Scientist: A loop of the target holds a proline wedged between a glutamate and a tyrosine, and that is our landmark. The protein carries a DUF4326 domain, and the binder is a nanobody, numbered sequentially rather than by an antibody scheme.

Target, possibly a single domain: MGKVVNLYKEPYDVYIGRPGKGQTGYFGNPITVGKPCPLCNQTHNLSDTLICYERYLRNRIETDERFRLAVKSLQDKTLGCFCKPKPCHGDVLLTVAGELNDHS

Starting nanobody: QVQLVESGGGLVQAGGSLRLSCAASGFTISGSNAYWYRQAPGKEREWVAAIIGAEGDIRYADSVKGRFTISRDNAKNTVYLQMNSLKPEDTAVYYCNVSIPLPGGFRENYWGQGTQVTVSA

Here is the predicted structure of the unmutated complex.
């Protein structure tokens, strides 16, 4: 079963944060708290960024087959981020990955 | 051949010090994440310390803060754990993990075999 961990405390299989620290940010959340959202142009708090992140993610998996397969491959993986124990986009990623594998 | 080998364990009296080494061969540790864990008999493995990325962001478990120091020497391709003011409850097998980034956000994890640390009262 997949999980999201704090990468300071646990080894992980996949980095899901933004670009930086030697990482490309392929699975990162492009929606920044306190800045206009690229999807809706509203400025979000943390929980609202995750709502828009899900919309972003679902659109990207429909329009980018390579990304869709990459997200599908995250099922049962340990995802590393900086934000746990706070809610984070990794939780959305695992939910969507599970859906993609249920409809295979 | 890819290998990660811990050394430096042993028997020490309470209050003493040891330095553990975790030497990598077959891959380069610069820019890696490195972790130390320990496992006492009959207990689950617990996280001790981490040094993250090329910037070297460091974190410690509360039980070892102020006593243990993690470091990474890229020139020697080795991660260290300096353990001072050792207590009997630090007795455990100590393991290192080195995590290397791969394309696409994936990582490859290497584990050592462990080194025994025994702290006598």
């Amino acid at each position: 079963m997949g999980k999201v961990v704090n990468l300071y405390k646990e080894p992980y299989d996949v980095y899901i944060g933004r670009p930086g620290k030697g990482q490309t940010g392929y699975f990162g959340n492009p929606i920044t708290v306190g800045k206009p959202c690229p999807l809706c142009n509203q400025t979000h708090n943390l929980s609202d960024t995750l709502i828009c992140y899900e919309r972003y993610l679902r659109n990207r998996i429909e329009t980018d087959e390579r990304f869709r397969l990459a997200v599908k491959s995250l099922q049962d993986k340990t995802l590393g981020c900086f934000c746990k124990p706070k809610p984070c986009h990794g939780d959305v990623l695992l939910t969507v990955a599970g859906e993609l594998n249920d409809h295979s | 051949q890819v290998q990660l080998v811990e050394s430096g364990g042993g028997l020490v009296q309470a209050g003493g010090s040891l330095r553990l080494s975790c030497a990598a061969s077959g891959f380069t540790i610069s820019g890696s994440n490195a972790y130390w864990y320990r496992q006492a008999p009959g207990k689950e493995r617990e996280w001790v310390a981490a040094i993250i990325g090329a910037e070297g962001d460091i974190r410690y478990a509360d039980s070892v803060k102020g006593r243990f120091t993690i470091s990474r020497d890229n020139a020697k391709n080795t991660v260290y754990l300096q353990m001072n003011s050792l207590k009997p409850e630090d007795t455990a097998v100590y393991y290192c993990n080195v995590s290397i980034p791969l394309p696409g956000g994936f990582r490859e994890n290497y584990w050592g075999q462990g080194t025994q640390v025994t702290v006598s009262a």

Colleague: Every structure and outcome here is computed, not measured. The starting nanobody has no reliably predicted placement on the target. Each candidate is compared with the best design so far, the reference.

Scientist: Is there any binding benefit from Gly105 to Ala, in the nanobody's CDR3?

Colleague: Yes, a predicted benefit, and it becomes the reference. A defined complex now appears, with Ala105 hydrogen bonding backbone to backbone with the target's Tyr15 and resting against its Phe27. Alanine is less flexible than glycine, which may steady the loop.

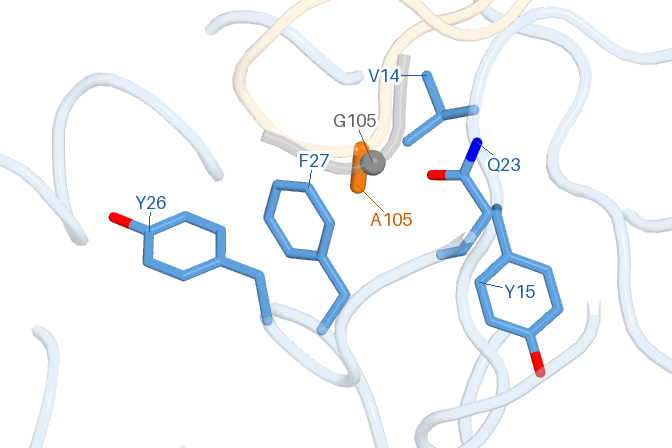
Gly105 to Ala near target Tyr15 and Phe27, with the old side chain gray, the new one orange and target residues blue. Only one of the repeated predictions is pictured each time, with dashes for its possible hydrogen bonds; the discussion ignores those that don't recur across predictions.

Scientist: Where does its neighbor, Gly104 to Leu, fall: stronger binder, weaker binder or no change?

Colleague: Stronger, in the prediction, so it carries forward. Glycine only grazes the target's Tyr26 and Phe27, whereas leucine lies against Tyr26, plausibly covering its ring with a nonpolar side chain. The nanobody's Ala105 also settles against target Tyr15, and its Arg107 gains a hydrogen bond to target Gln23.

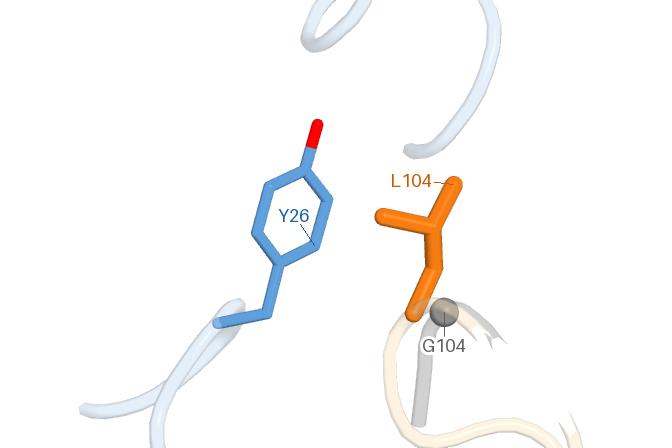
Gly104 to Leu beside target Tyr26.

Scientist: True or false: Tyr35 to Pro, in CDR1, would favor binding.

Colleague: False; it is predicted to disfavor binding. The tyrosine hydrogen bonds to the backbone of target Leu7 and Glu10, and presses against both, plus Lys9 and Pro11. Proline keeps no lasting contact. The nanobody's Tyr37, Arg59 and Asn97 lose contacts with that loop too, suggesting that Tyr35 anchors the patch.

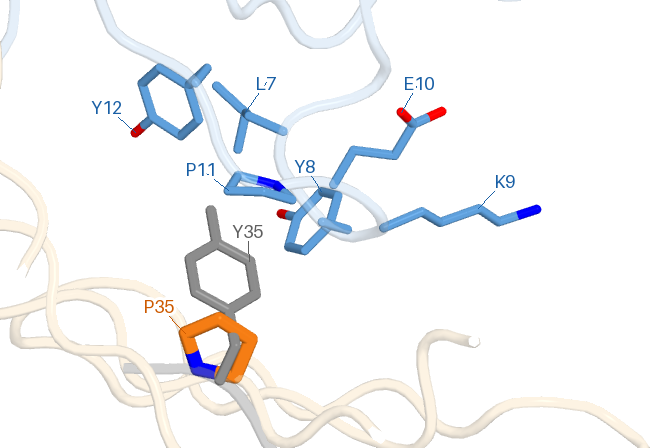
Tyr35 to Pro beside target Leu7 through Tyr12.

Scientist: Suppose I order Ala105 to Ile together with Arg107 to Asp. Better or worse than the reference?

Colleague: Far worse, as modelled, with no dependable pose left. In the reference, Ala105 sits against target Tyr15 and Phe27, while Arg107 lies along Tyr12 and Asp13. Isoleucine may crowd its spot, and aspartate may repel Asp13, but this pair cannot separate those explanations.

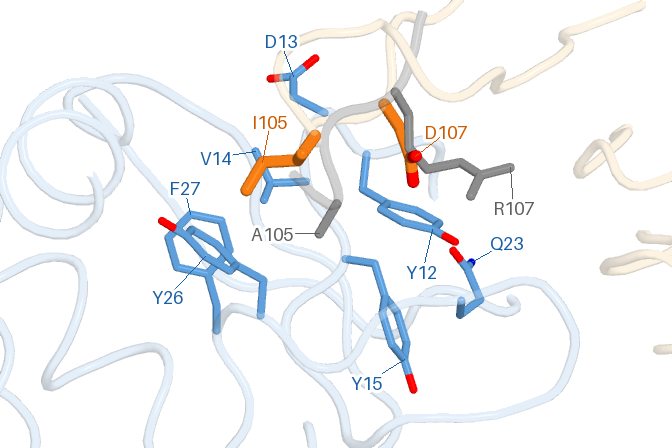
Ala105 to Ile and Arg107 to Asp, laid onto the earlier pose, near target Asp13, Tyr15 and Phe27.

Scientist: Does binding gain from Tyr35 to Trp with Ala50 to Tyr, in CDR2?

Colleague: No, the pair is a large predicted liability, and the placement becomes uncertain. Tryptophan lacks the hydroxyl that tyrosine offers the target's backbone, and Ala50, which just brushes target Tyr8, becomes much bulkier. Crowding is plausible, though neither change can be blamed alone.

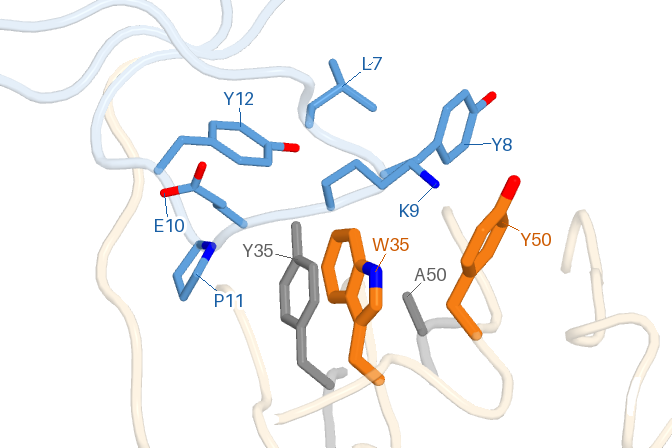
Tyr35 to Trp and Ala50 to Tyr beside target Leu7 through Tyr12.

Scientist: How would you sort Asn109 to His, in CDR3?

Colleague: As a weaker predicted binder. Asparagine hydrogen bonds to the backbone of target Tyr12. Histidine keeps that bond and adds contact with Pro11 and Tyr12, so the contacts don't explain the drop.

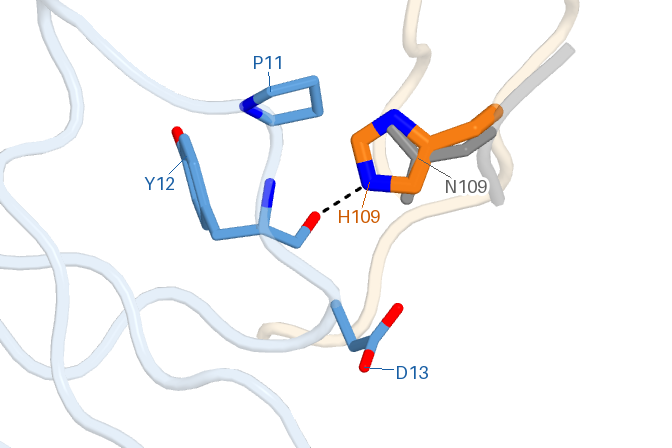
Asn109 to His near target Pro11, Tyr12 and Asp13.

Scientist: And Asn109 to Val would favor binding: true or false?

Colleague: False; computed binding falls. Valine's side chain cannot hydrogen bond, so the link to target Tyr12 goes, leaving only glancing contact with Tyr12 and Asp13. That loss may contribute, although histidine shows that the bond alone is not enough.

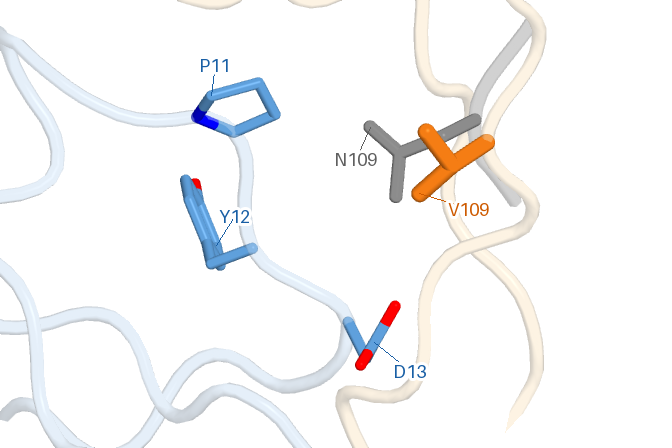
Asn109 to Val near target Tyr12 and Asp13.

Scientist: Would a candidate with Leu104 to His and Ala105 to Ser bind better or worse?

Colleague: Worse; predicted binding drops. Serine keeps alanine's contacts with target Tyr15 and Phe27, but histidine gives up Tyr26 and only skims Phe27. That hints at the loss of leucine as the cause, without isolating it.

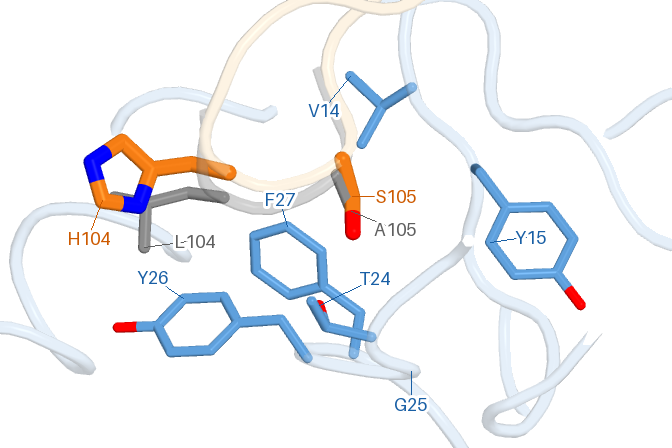
Leu104 to His and Ala105 to Ser near target Tyr15, Tyr26 and Phe27.

Scientist: Is anything gained from Arg107 to Asn on its own?

Colleague: Nothing; it is a predicted liability. Asparagine keeps the backbone pairing with target Asp13 and the contact with Tyr12. It loses arginine's packing against Asp13 and the hydrogen bond to Gln23, probably because it is too short.

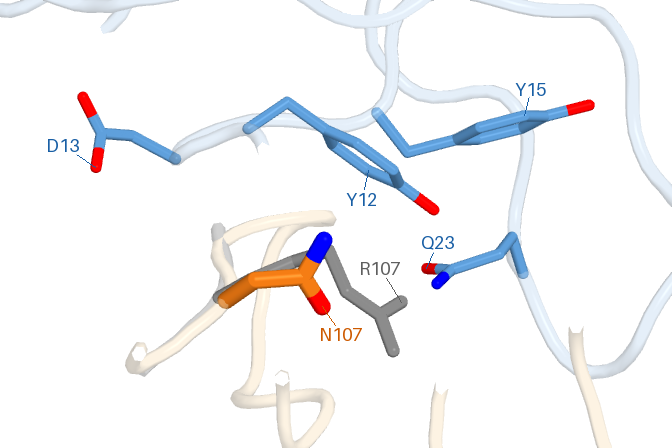
Arg107 to Asn near target Tyr12, Asp13 and Gln23.

Scientist: Which bin takes Asn33 to Lys, in CDR1: stronger, weaker or unchanged?

Colleague: Much weaker, by prediction. Asn33 hydrogen bonds to target Tyr12, and with lysine the nanobody no longer finds a convincing position. A long, charged side chain may not fit where the compact amide does.

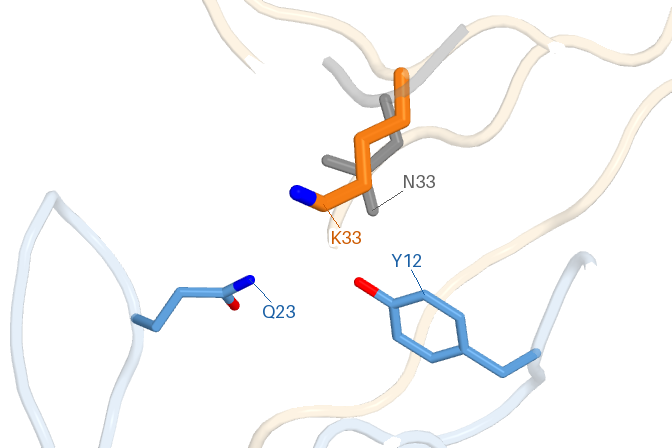
Asn33 to Lys near target Tyr12 and Gln23.

Scientist: Is it true that Asp57 to Trp, in CDR2, would favor binding?

Colleague: No, it is expected to disfavor binding. Aspartate both touches and hydrogen bonds to target Tyr8. Tryptophan keeps the touch and reaches Lys21 and Phe82, but the bond disappears, as does the one from the nanobody's Arg59 to Tyr8. The extra surface apparently cannot replace that polar network.

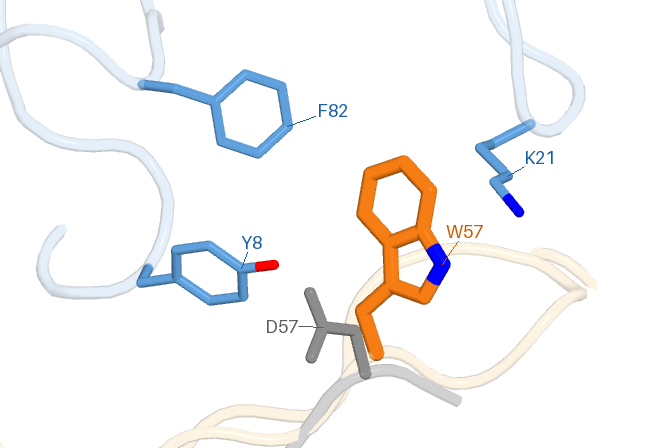
Asp57 to Trp near target Tyr8, Lys21 and Phe82.

Scientist: If I order Arg59 to Val plus Ala105 to His, how does it compare with the reference?

Colleague: Predicted binding is far worse, and no trustworthy pose remains. Valine cannot supply arginine's hydrogen bond to target Tyr8, while histidine puts a ring where alanine fits against Tyr15 and Phe27. Either or both could be responsible.

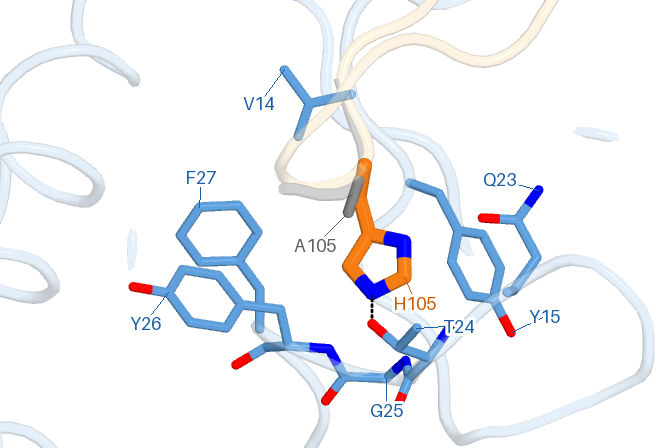
Ala105 to His near target Tyr15 and Phe27.

Scientist: Any benefit from Asn97 to Gln, at the base of CDR3?

Colleague: No predicted benefit and no harm, so the reference stays. Both amides rest on target Pro11. The nanobody's Tyr35 loses contact with Lys9 and Pro11 and its bond to Glu10, so not every individual contact seems essential.

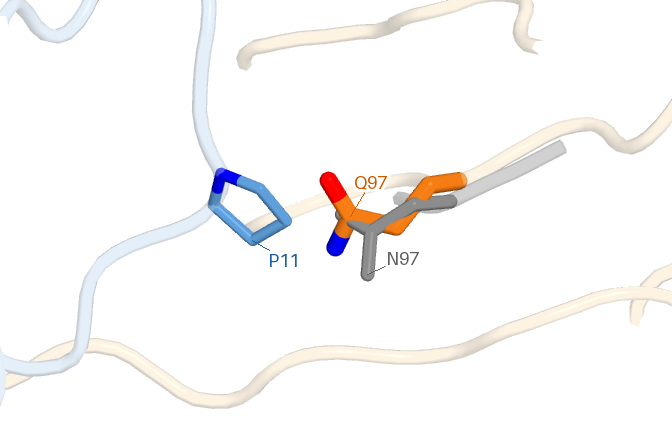
Asn97 to Gln beside target Pro11.

Scientist: Sort Asn109 to Trp for me: stronger, weaker or the same?

Colleague: Weaker, as computed. Tryptophan leans on target Pro11 but drops the bond to Tyr12's backbone, and the nanobody's Arg107 loses its bond to Gln23. Taken with histidine and valine, this suggests the position suits asparagine's particular size and polarity.

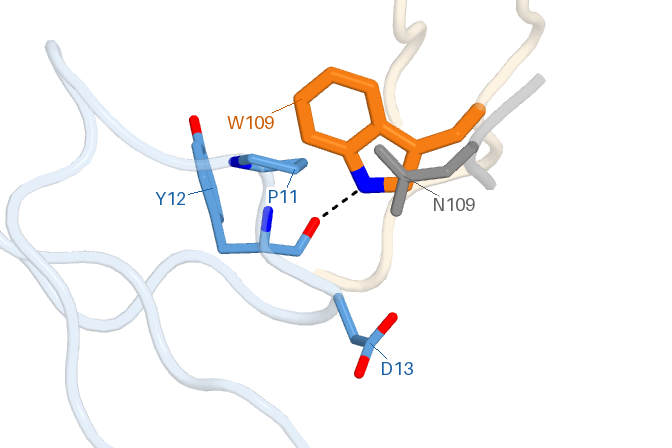
Asn109 to Trp near target Pro11 and Tyr12.

Scientist: True or false: relative to the reference, Ala105 to Asp would favor binding.

Colleague: True in the prediction, and it becomes the reference. Aspartate keeps the backbone pairing and packing with target Tyr15, and trades Phe27 for Gln23 and Thr24. It adds hydrogen bonds to the backbone of Thr24, Gly25 and Tyr26, and to Thr24's side chain. A carboxylate is well suited to a turn lined with backbone NH groups, which likely outweighs the nanobody's Arg107 losing its bond to Gln23.

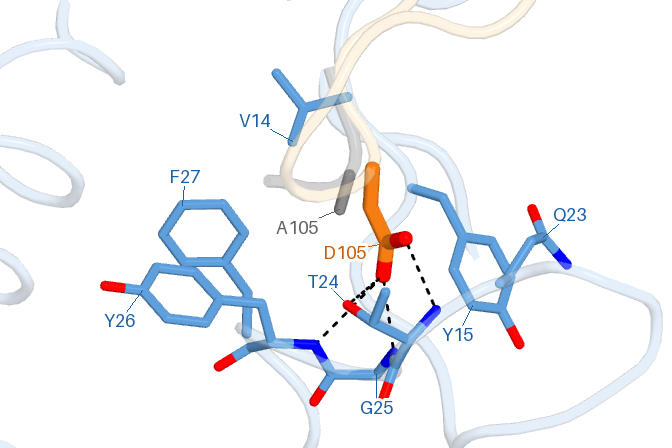
Ala105 to Asp near target Tyr15 and Gln23 through Phe27.

Scientist: What about ordering Ser99 to Gly with Arg107 to Tyr, both in CDR3? Better or worse?

Colleague: Better; predicted binding improves, and both carry forward. Tyrosine keeps arginine's contacts with target Tyr12 and Asp13 and restores a hydrogen bond to Gln23. The nanobody's Asn33 now packs against Tyr12 and its Ile52 against Leu7, though its Glu55 loses a salt bridge to Lys21. Neither residue at 99 holds a lasting target contact, but glycine could reshape the loop, so the credit belongs to the pair.

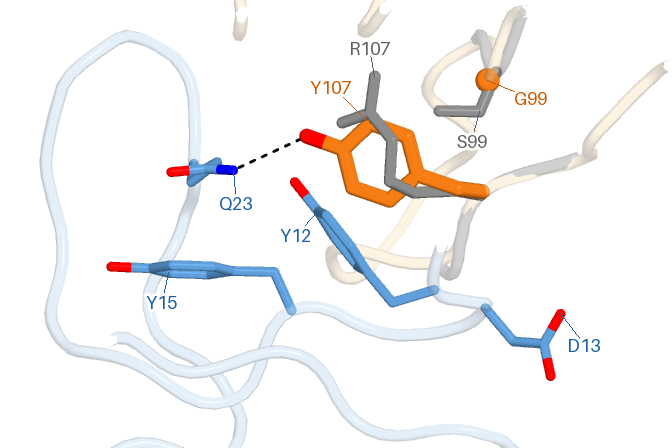
Ser99 to Gly and Arg107 to Tyr, with target Tyr12, Asp13 and Gln23.

Scientist: Does Leu104 to Pro bring any benefit?

Colleague: None; it is a modelled liability. Proline leaves target Tyr26 and only grazes Thr24. The nanobody's Phe106 picks up contact with target Lys77, but that apparently does not make up for losing leucine's grip on the ring.

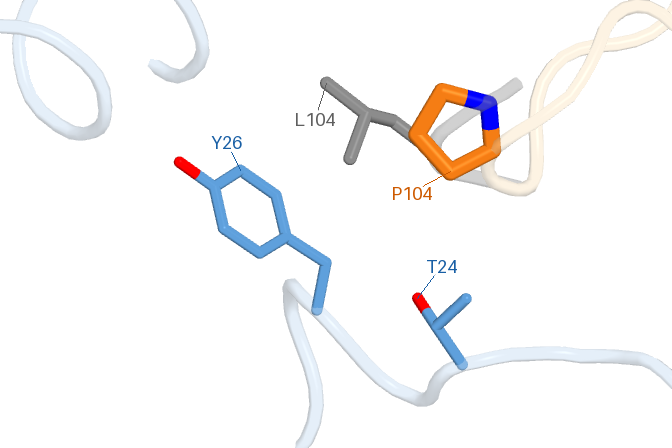
Leu104 to Pro near target Thr24 and Tyr26.

Scientist: Stronger, weaker or no change for Tyr35 to Phe?

Colleague: A weaker predicted binder. The ring still meets target Lys9, Glu10 and Pro11, and exchanges Leu7 for Tyr8, but the hydrogen bonds to the Leu7 and Glu10 backbone vanish. Since only the hydroxyl is removed, that group seems to matter in its own right.

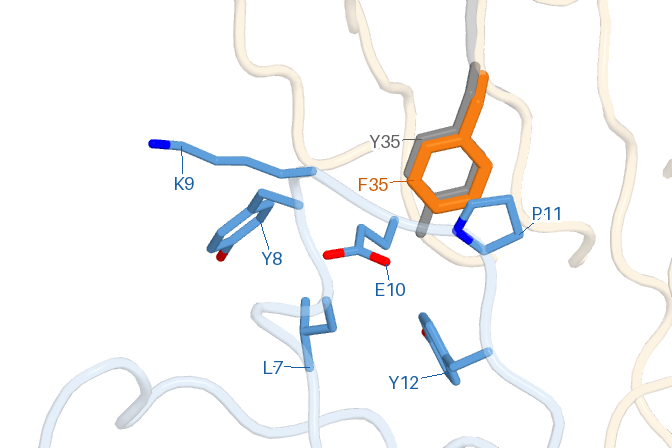
Tyr35 to Phe beside target Leu7 through Tyr12.

Scientist: Asp105 to Ser would favor binding. True or false?

Colleague: False; it is predicted to weaken binding. Serine stays paired with target Tyr15 and hydrogen bonds to Gln23, but loses the bonds to Thr24, Gly25 and Tyr26. A lone hydroxyl probably cannot fill that turn as a carboxylate does.

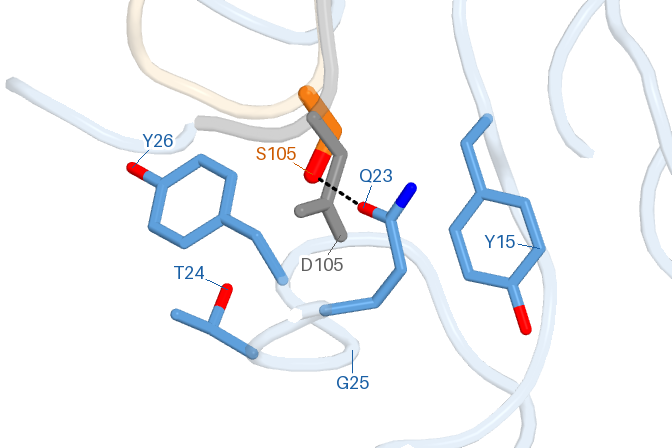
Asp105 to Ser near target Tyr15 and Gln23 through Tyr26.

Scientist: Which design comes out best overall?

Colleague: The one carrying Ser99 to Gly, Gly104 to Leu, Gly105 to Asp and Arg107 to Tyr. Its predicted binding is far better than the start's, and its interface is modelled with confidence.

Final nanobody: QVQLVESGGGLVQAGGSLRLSCAASGFTISGSNAYWYRQAPGKEREWVAAIIGAEGDIRYADSVKGRFTISRDNAKNTVYLQMNSLKPEDTAVYYCNVGIPLPLDFYENYWGQGTQVTVSA

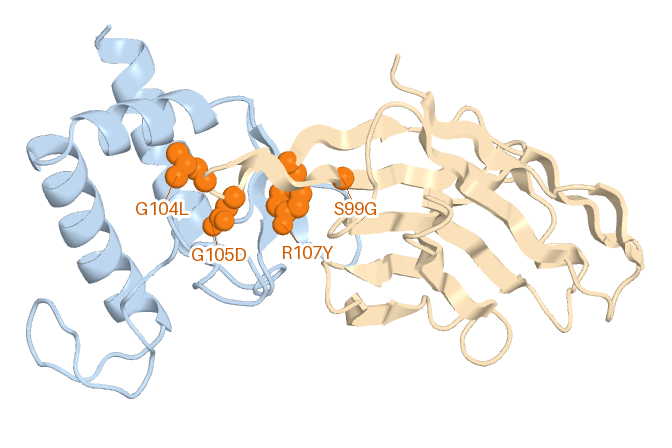
The final complex, with the target pale blue, the nanobody pale orange and side chains that differ from the start as orange spheres.

Scientist: So what does this target want from a binder?

Colleague: The predictions favor a grip on two neighboring patches. On the target loop from Leu7 to Tyr12, they favor the nanobody's Tyr35 with its hydroxyl, hydrogen bonding partners for Tyr8 at Asp57 and Arg59, and compact amides at Asn33 and Asn109 facing Tyr12. The nanobody's Ile52 and framework residues Tyr37, Trp47 and Trp111 also touch this loop, though their importance is untested. Position 97 accepts asparagine or glutamine.

On the second patch, they favor CDR3 pairing its backbone with target Asp13 and Tyr15. That goes with nonpolar Leu104 against Tyr26, the Asp105 carboxylate in the turn from Thr24 to Tyr26, and a long side chain at 107 that reaches Gln23, with tyrosine doing best alongside Gly99. The nanobody's Phe106, also unchanged throughout, lies against target Val14, Phe27 and Leu74.

They disfavor proline at 35 or 104, lysine at 33, shortening 107 to asparagine, and trading well-placed polar groups for bulk at 57 or 109. Larger residues at 50, and isoleucine or histidine at 105, are suspect, but appear only in paired changes. On this surface, touching more of the target does not by itself improve predicted binding.